# Side-chain replacements in a nanobody against a cysteine hydrolase family protein

The target is a cysteine hydrolase family protein from Bacillota, possibly a single domain of it.

Target sequence: MSKLLVVVDYQNDFVSGSLGFDGAEELEDPIKNRVLEYLSAGDDVVYTLDTHKDNYLQSNEGHNLPIEHCIIGTKGHELYGSIKDLLKEKKIIYKIYVWI

Starting nanobody, numbered sequentially along the chain: QVQLQESGGGLVQSGGSLRLSCAASRNNFPINSWGWYRQAPGNQRELVASINRAGLTIYVDSVKGRFTISRDIAENTVYLQMNSLNPEDTAVYYCKGRYANTGGELLYWGKGTQVTVSS

Predicted structure:
């Protein structure tokens, strides 16, 4: 019965940073509205973060996509805009995955 | 000196298809994302579709399911496959390239190509 919303990798490097692309910032309000909708219905929300270490360019993925992004500890890794504050305020659970 | 060059525009009947291409003048020039924009007379230029180097895409609602953006990294070229065209799609279509890093952002625009859809 319960639905699950997954907010996938809405991070600065995918919106305005090194892998940013036009229109990505326009997703901020729809994502926020969908999160609030799910929470008000008693449904579940989680989010994911793309996460790399400072040796990204030497990794297998870094050879295939040689653009540093979402390096842990950097602004590029953080959630974009008001989504960062919303997910923290609502204590939304995030899932960490390791790039190999 | 990088230049973007569009091709593939023209006149097509409603329901038809066109494939736009946009090539950068240098294959190894760093472009992290591409966009297609369009502008009808008297209107502001509006985003149609965009793609980043990782292959993530965005489409405006009016073209979802009909248009497909893609890129060829080796040829430093972006494409827009336009299917099921209707007269509302008539516009000048512009290619945009973007390079960005922590030090700043560089934007490149093509000169545009006319797409005309007859009823």

All structures and outcomes here are computed predictions, and none has been confirmed by experiment.

## Round 1

Is the binder replacement Ile58→Phe tolerated without loss of predicted affinity?

Yes, and predicted affinity even improves. In CDR2, Ile58 rests against the target's Phe21, Gly23, Ala24 and Leu27. Phe58 keeps the first two and exchanges the others for Glu26, while the binder's Tyr37 and Lys96 lose their packing against target Asp22. A flat ring plausibly fits better beside an aromatic neighbor and the exposed backbone of a glycine. This variant becomes the working design.

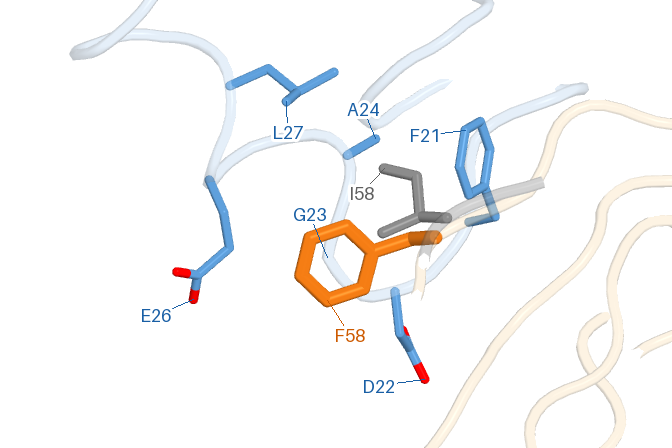
Ile58→Phe near target Phe21, Gly23 and Glu26, with the old side chain gray, the new one orange and target residues blue. The close-ups each come from a single predicted structure, whose polar contacts are dashed; the discussion ignores those that don't recur across predictions.

## Round 2

The bar is predicted binding at least as good as the working design's. Does a variant with Arg53→Val, Ala100→Ile and Glu105→Asp clear it?

No, it falls far short. In the working design, Arg53 of CDR2 lies against target Leu65 and Ile67. In CDR3, Ala100 only grazes target Gly17 and Ser18, and Glu105 has no steady partner. The variant cannot be placed reliably on the target. Shortening residue 53 may matter, but this round cannot separate the three replacements.

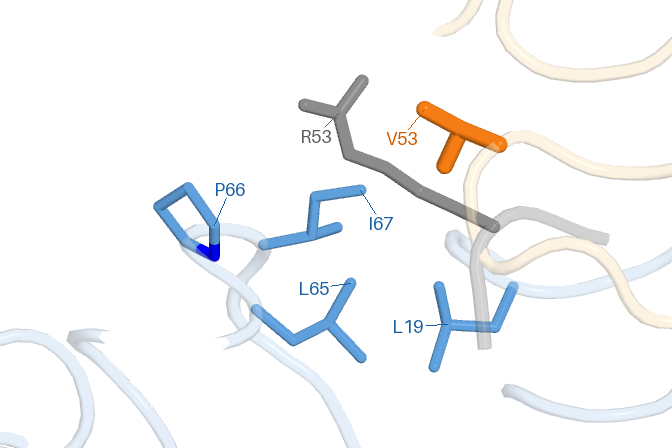
Arg53→Val with target Leu19, Leu65, Pro66 and Ile67.

## Round 3

Are Arg53→Val, Leu56→Met and Glu105→Asp together bad news for predicted binding?

No, they are neither good nor bad, and the working design stays. Val53 keeps target Leu65 but loses Ile67. In CDR2, Met56 covers target Phe14 and Phe21 as leucine does, which suits a flexible, nonpolar side chain. Asp105 makes no lasting contact. Two replacements are shared with round 2, so their effect seems to depend on what accompanies them.

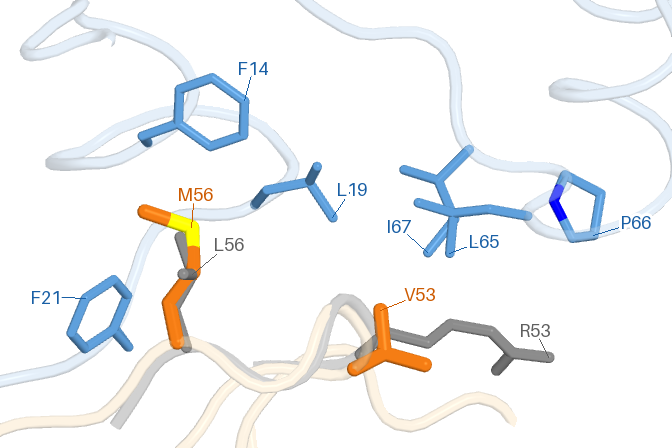
Arg53→Val and Leu56→Met with target Phe14, Phe21, Leu65 and Ile67.

## Round 4

Would a variant with Asn32→Glu, Phe58→Gln and Arg98→Ser be preferred over the working design for engaging the target?

No, the working design is predicted to bind far better. Asn32 in CDR1 hydrogen-bonds to the backbone of target Ser18 and touches Ile67, while Arg98 in CDR3 bonds to the backbone of target Ser16, Gly17 and Gly20. Glutamate's side chain cannot donate hydrogen bonds, serine lacks arginine's reach, and glutamine removes the ring beside target Phe21. Any of these could explain why no dependable pose emerges.

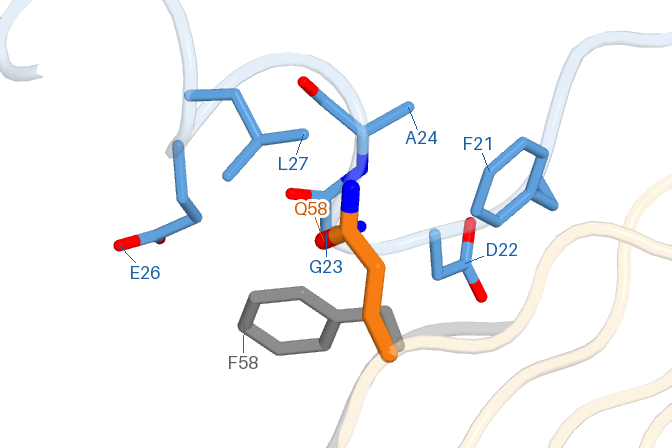
Phe58→Gln, laid onto the earlier design's pose, near target Phe21, Gly23 and Glu26.

## Round 5

Does Asn32→Phe leave the binder's predicted affinity intact?

No, it drops sharply, and the model cannot settle on a complex. A ring might seem a good partner for target Ile67, but it adds bulk and has no polar group to offer the backbone of target Ser18. The small amide probably serves both neighbors better.

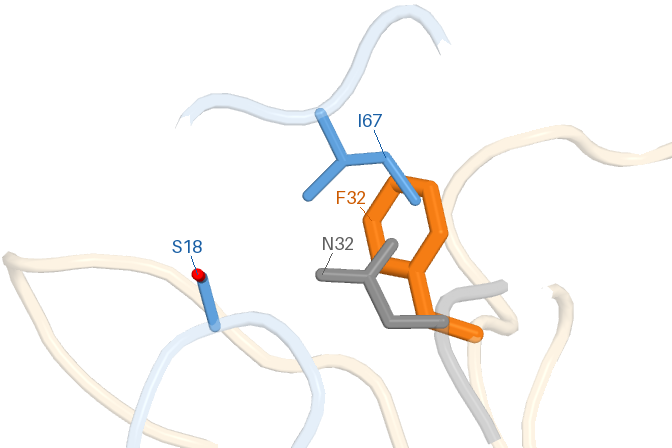
Asn32→Phe with target Ser18 and Ile67.

## Round 6

Is Ala100→Ile tolerated without loss of predicted affinity?

Yes, and the prediction improves. Where alanine merely brushes target Gly17 and Ser18, the larger isoleucine makes firm contact with Ser18, probably filling space at the edge of the interface. A replacement from the unsuccessful round 2 thus helps on its own, and Ile100 joins Phe58 in the working design.

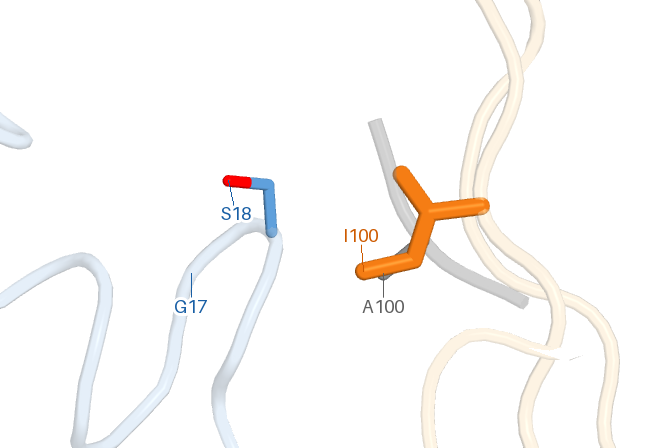
Ala100→Ile with target Gly17 and Ser18.

## Round 7

Does a variant with Ser50→Leu, Phe58→Tyr and Arg98→Gln at least match the working design in predicted binding?

No, it falls well below, with no trustworthy pose. Ser50 in CDR2 sits against target Asp22 and hydrogen-bonds to its backbone, and leucine puts nonpolar bulk in that polar spot. Glutamine is shorter than Arg98 and has fewer donors for the target backbone. Tyrosine keeps the ring at 58, but its own effect cannot be judged in this company.

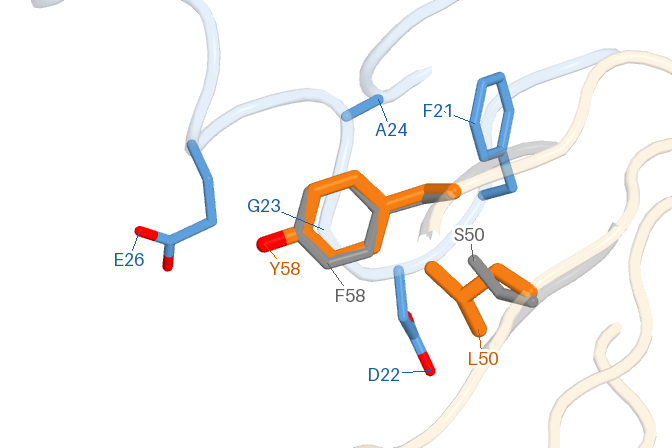
Phe58→Tyr and Ser50→Leu, laid onto the earlier design's pose, near target Phe21, Asp22 and Gly23.

## Round 8

Is Arg53→Val, on its own, bad news for predicted binding?

Yes, very bad. Arginine spans target Leu65 and Ile67, whereas valine now reaches only Ile67. The binder's Asn32 also loses its hydrogen bond to target Ser18. Valine may be too short to bridge the pair, though it is tolerated in round 3. That variant has Met56, Asp105 and Ala100, and the contacts do not show which difference matters.

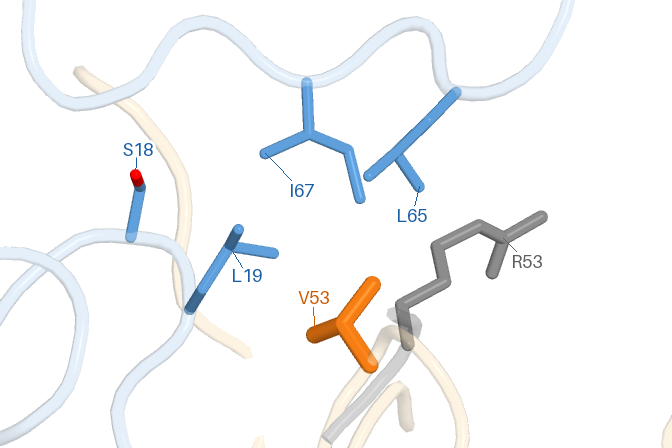
Arg53→Val with target Ser18, Leu19, Leu65 and Ile67.

## Round 9

Would a variant with Ser33→Thr, Arg53→Lys and Arg98→Glu be preferred over the working design?

No, predicted binding is far weaker and the placement is uncertain. Ser33 in CDR1 hydrogen-bonds to the backbone of target Gly20 and nestles against Phe21, where threonine adds a methyl group. Lys53 keeps the charge but loses arginine's flat tip. Glu98 swaps donors for acceptors facing the target backbone, making it a likely culprit, though not an isolated one.

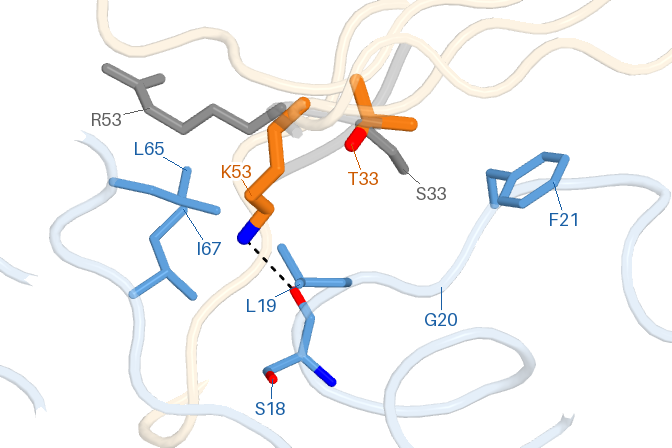
Arg53→Lys and Ser33→Thr with target Gly20, Phe21, Leu65 and Ile67.

## Round 10

Does Asn32→Arg leave predicted affinity intact?

No, it falls steeply, and no reliable complex forms in the model. Arginine can donate hydrogen bonds, so polarity alone is apparently not enough. Glutamate, phenylalanine and arginine are all larger than asparagine, which suggests limited room between target Ser18 and Ile67.

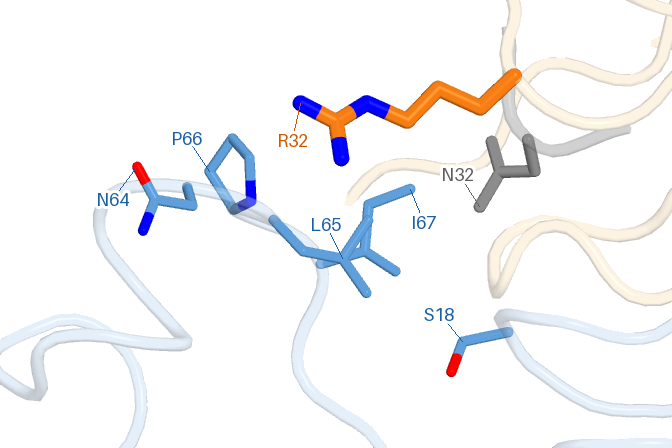
Asn32→Arg, laid onto the earlier design's pose, near target Ser18, Leu65, Pro66 and Ile67.

## Round 11

Are Ser50→Thr, Leu56→Ile and Phe58→Asp tolerated without loss of predicted affinity?

No, much of it is lost, along with any dependable pose. Threonine and isoleucine branch close to the backbone, which could disturb the fit against target Asp22 and against Phe14 and Phe21, respectively. Asp58 trades a ring for a negative charge near target Glu26. Repulsion is plausible, but the blame cannot be divided.

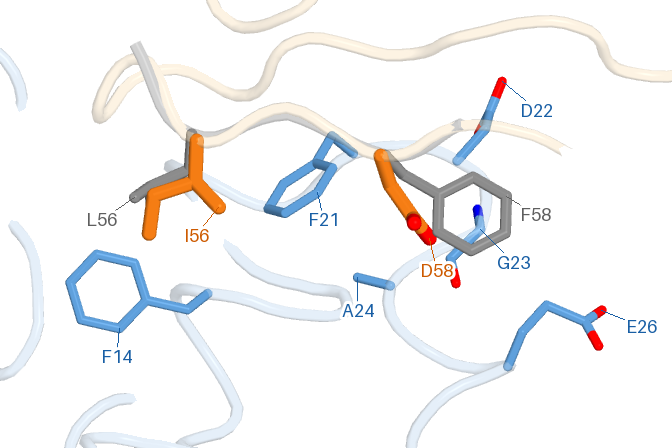
Phe58→Asp and Leu56→Ile, laid onto the earlier design's pose, near target Phe14, Phe21, Asp22 and Glu26.

## Round 12

The standard to meet is the working design's predicted binding. Does Ser33→Leu meet it?

No, it misses by a wide margin, and the model finds no convincing placement. Serine fits close to target Gly20 and Phe21 while bonding to the backbone. Leucine has no hydroxyl and needs much more room, which probably outweighs any benefit of a nonpolar group beside the ring.

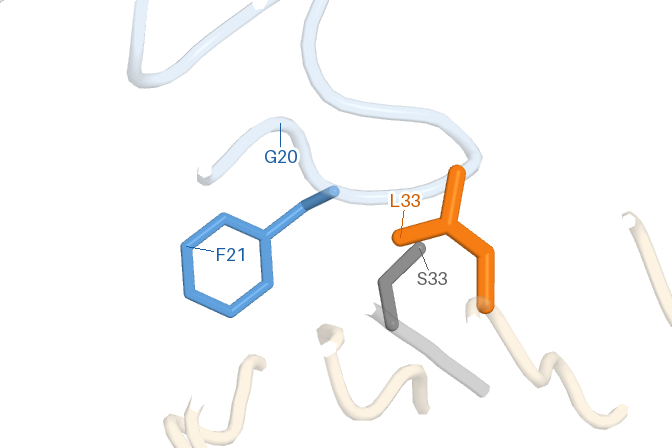
Ser33→Leu with target Gly20 and Phe21.

## Round 13

Is Arg53→Ile bad news for predicted binding?

Yes, the predicted loss is large. Isoleucine touches both target Leu65 and Ile67, just as arginine does, so the contacts do not explain the result. Arginine's length, flexibility or charge may contribute. Matching a nonpolar patch with a nonpolar side chain is no guarantee of improvement.

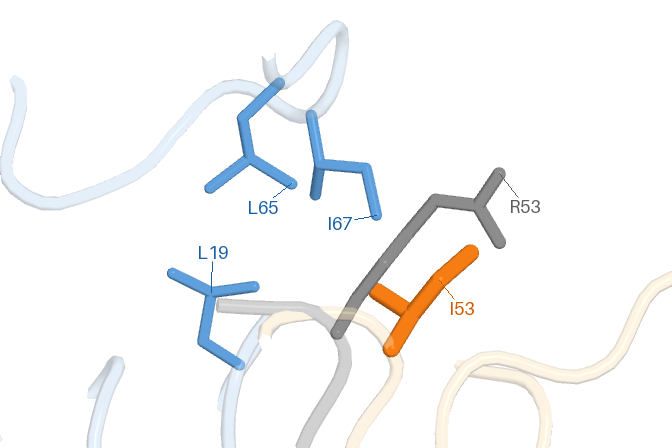
Arg53→Ile with target Leu19, Leu65 and Ile67.

## Round 14

Would a variant with Ser33→Ala, Leu56→Thr and Phe58→Ile be preferred over the working design?

No, the working design is expected to bind far better, and the variant's pose is unresolved. Alanine removes the hydroxyl near target Gly20, threonine offers less nonpolar surface to target Phe14 and Phe21, and Ile58 undoes round 1. All three positions touch target Phe21, so their effects may compound.

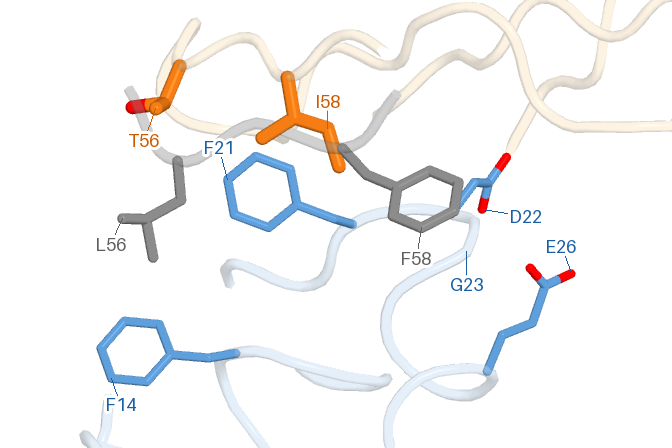
Phe58→Ile and Leu56→Thr with target Phe14, Phe21, Gly23 and Glu26.

## Round 15

Do Pro30→Ile, Gly103→Tyr and Leu106→Glu leave predicted affinity intact?

They do more than that, since predicted affinity increases. None of the original residues touches the target steadily. Ile30 in CDR1 now leans against target Ile67, a natural nonpolar pairing, while Tyr103 and Glu106 in CDR3 gain no stable partner. The binder's Ile100 loses its packing against target Ser18. The new contact is the most visible explanation, but changes in loop shape could also contribute. All three replacements enter the working design.

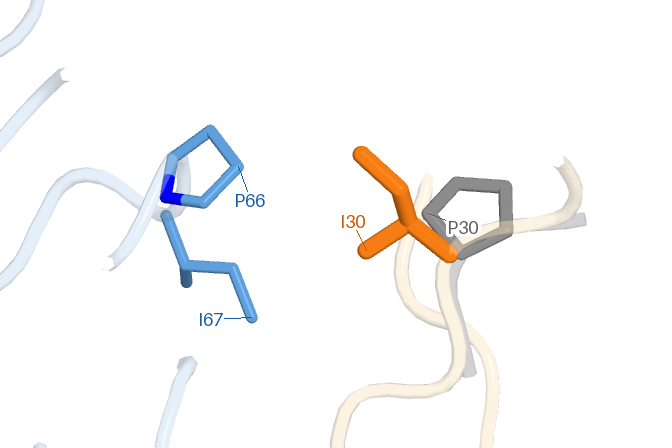
Pro30→Ile with target Pro66 and Ile67.

## Round 16

Are Ile30→Leu, Ser50→Thr and Leu56→Gly tolerated without loss of predicted affinity?

No, the loss is severe, and the binder cannot be positioned with confidence. Leucine reshapes the side chain facing target Ile67, and threonine adds bulk beside target Asp22. Glycine removes the side chain covering target Phe14 and Phe21 and may loosen CDR2. That is the most drastic change, although it is not tested alone.

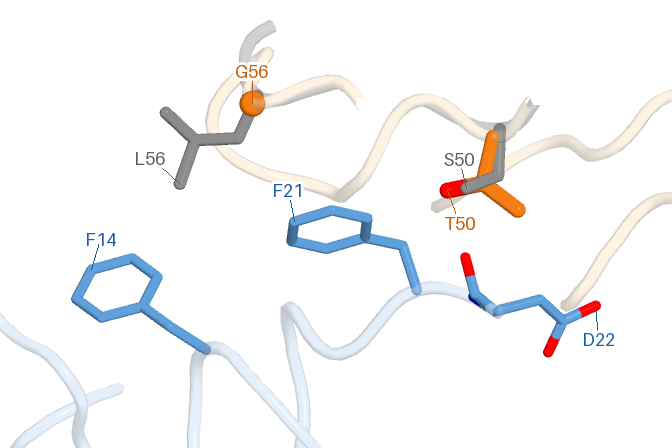
Ser50→Thr and Leu56→Gly, laid onto the earlier design's pose, near target Phe14, Phe21 and Asp22.

## Round 17

Does Arg98→Lys give predicted binding at least as good as the working design's?

No, it falls far short. The hydrogen bonds to the backbone of target Ser16, Gly17 and Gly20 disappear, leaving only a glancing contact with Gly20. Lysine preserves the positive charge, so the likely requirement is arginine's broad guanidinium group, which can donate to several backbone carbonyls at once.

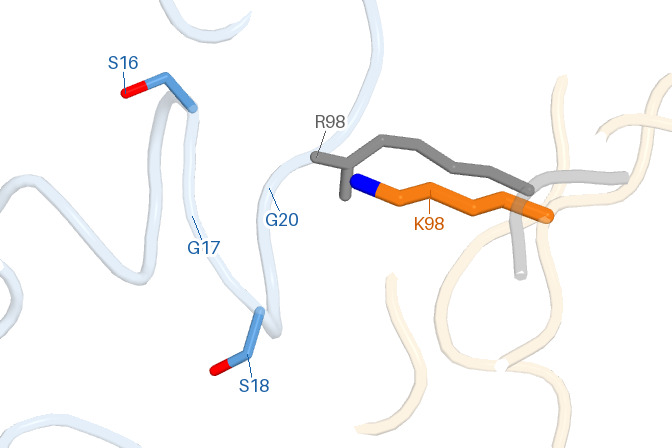
Arg98→Lys with target Ser16, Gly17, Ser18 and Gly20.

## Round 18

Is Ile51→Phe bad news for predicted binding?

Yes, it is a major setback. Both side chains at this CDR2 position only skim target Phe21, and the binder's Ile100 even regains its contact with target Ser18. The contacts do not account for the loss. Residue 51 typically points into a nanobody's own fold, so a larger ring might distort CDR2.

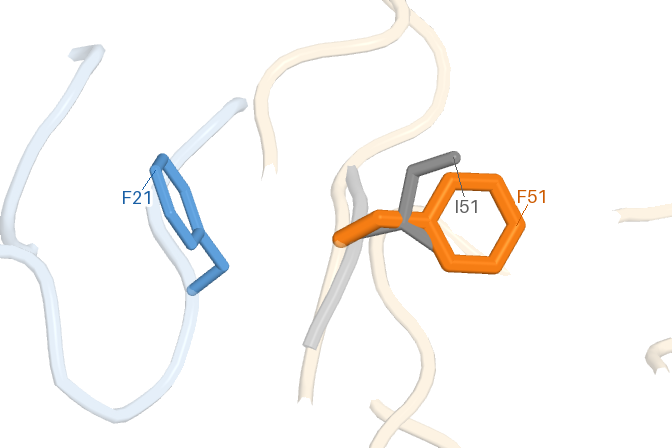
Ile51→Phe with target Phe21.

## Round 19

Would a variant with Ser50→Asp, Leu56→Phe and Thr57→Pro be preferred over the working design?

No, it is predicted to bind far worse and has no dependable pose. Asp50 puts a negative charge beside target Asp22, and Phe56 may crowd target Phe14 and Phe21. Thr57 has only slight contact with target Phe21, but proline there would constrain the CDR2 backbone. Their separate effects remain unknown, and the working design stands.

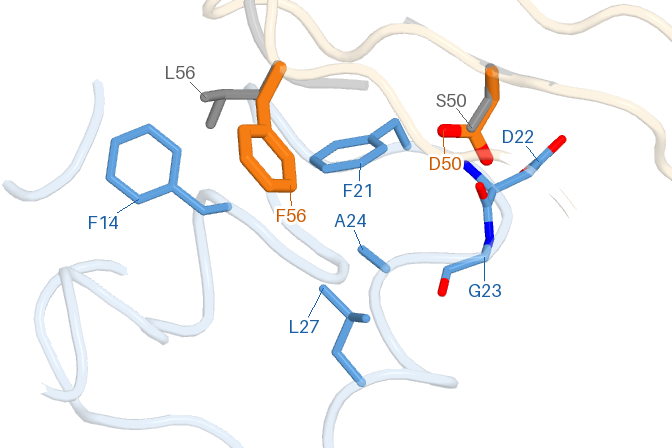
Ser50→Asp and Leu56→Phe, laid onto the earlier design's pose, near target Phe14, Phe21 and Asp22.

## The resulting design and what the target favors

The best design comes from round 15 and carries Pro30→Ile, Ile58→Phe, Ala100→Ile, Gly103→Tyr and Leu106→Glu. It is predicted to bind far better than the starting nanobody, with a confidently modelled interface.

Final sequence: QVQLQESGGGLVQSGGSLRLSCAASRNNFIINSWGWYRQAPGNQRELVASINRAGLTFYVDSVKGRFTISRDIAENTVYLQMNSLNPEDTAVYYCKGRYINTYGEELYWGKGTQVTVSS

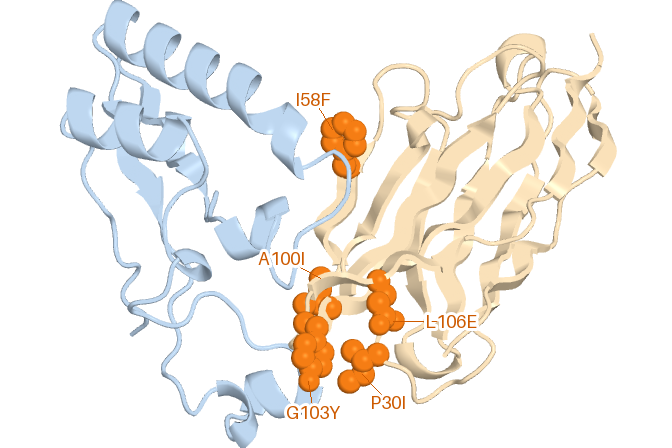
The final complex, with the target pale blue, the binder pale orange and the side chains that differ from the start as orange spheres.

The predictions favor precise hydrogen bonding to the target backbone from Ser16 to Asp22. The binder supplies this through Arg98, for which even lysine is a poor substitute, and through the small polar residues Asn32, Ser33, Ser50 and Asn52. Target Asp22 also receives a hydrogen bond from the binder's Tyr37, a salt bridge from Lys96 and packing from Leu47.

Around that polar core, the predictions favor well-fitted nonpolar surfaces. Target Phe21 suits a phenylalanine at binder position 58, and together with Phe14 it suits leucine, or possibly methionine, at 56. The target's Leu65 and Ile67 are best served by the long Arg53. Isoleucine at binder position 30 adds cover for target Ile67, though it is tested only in combination. Isoleucine at 100 helps when introduced, but its contact does not persist.

The predictions argue against larger side chains at binder positions 32 and 33, phenylalanine at 51, short branched residues at 53 and any departure from Arg98. Replacing Ser50, or placing acids near target Asp22 and Glu26, also looks unfavorable, although that evidence comes only from combined replacements.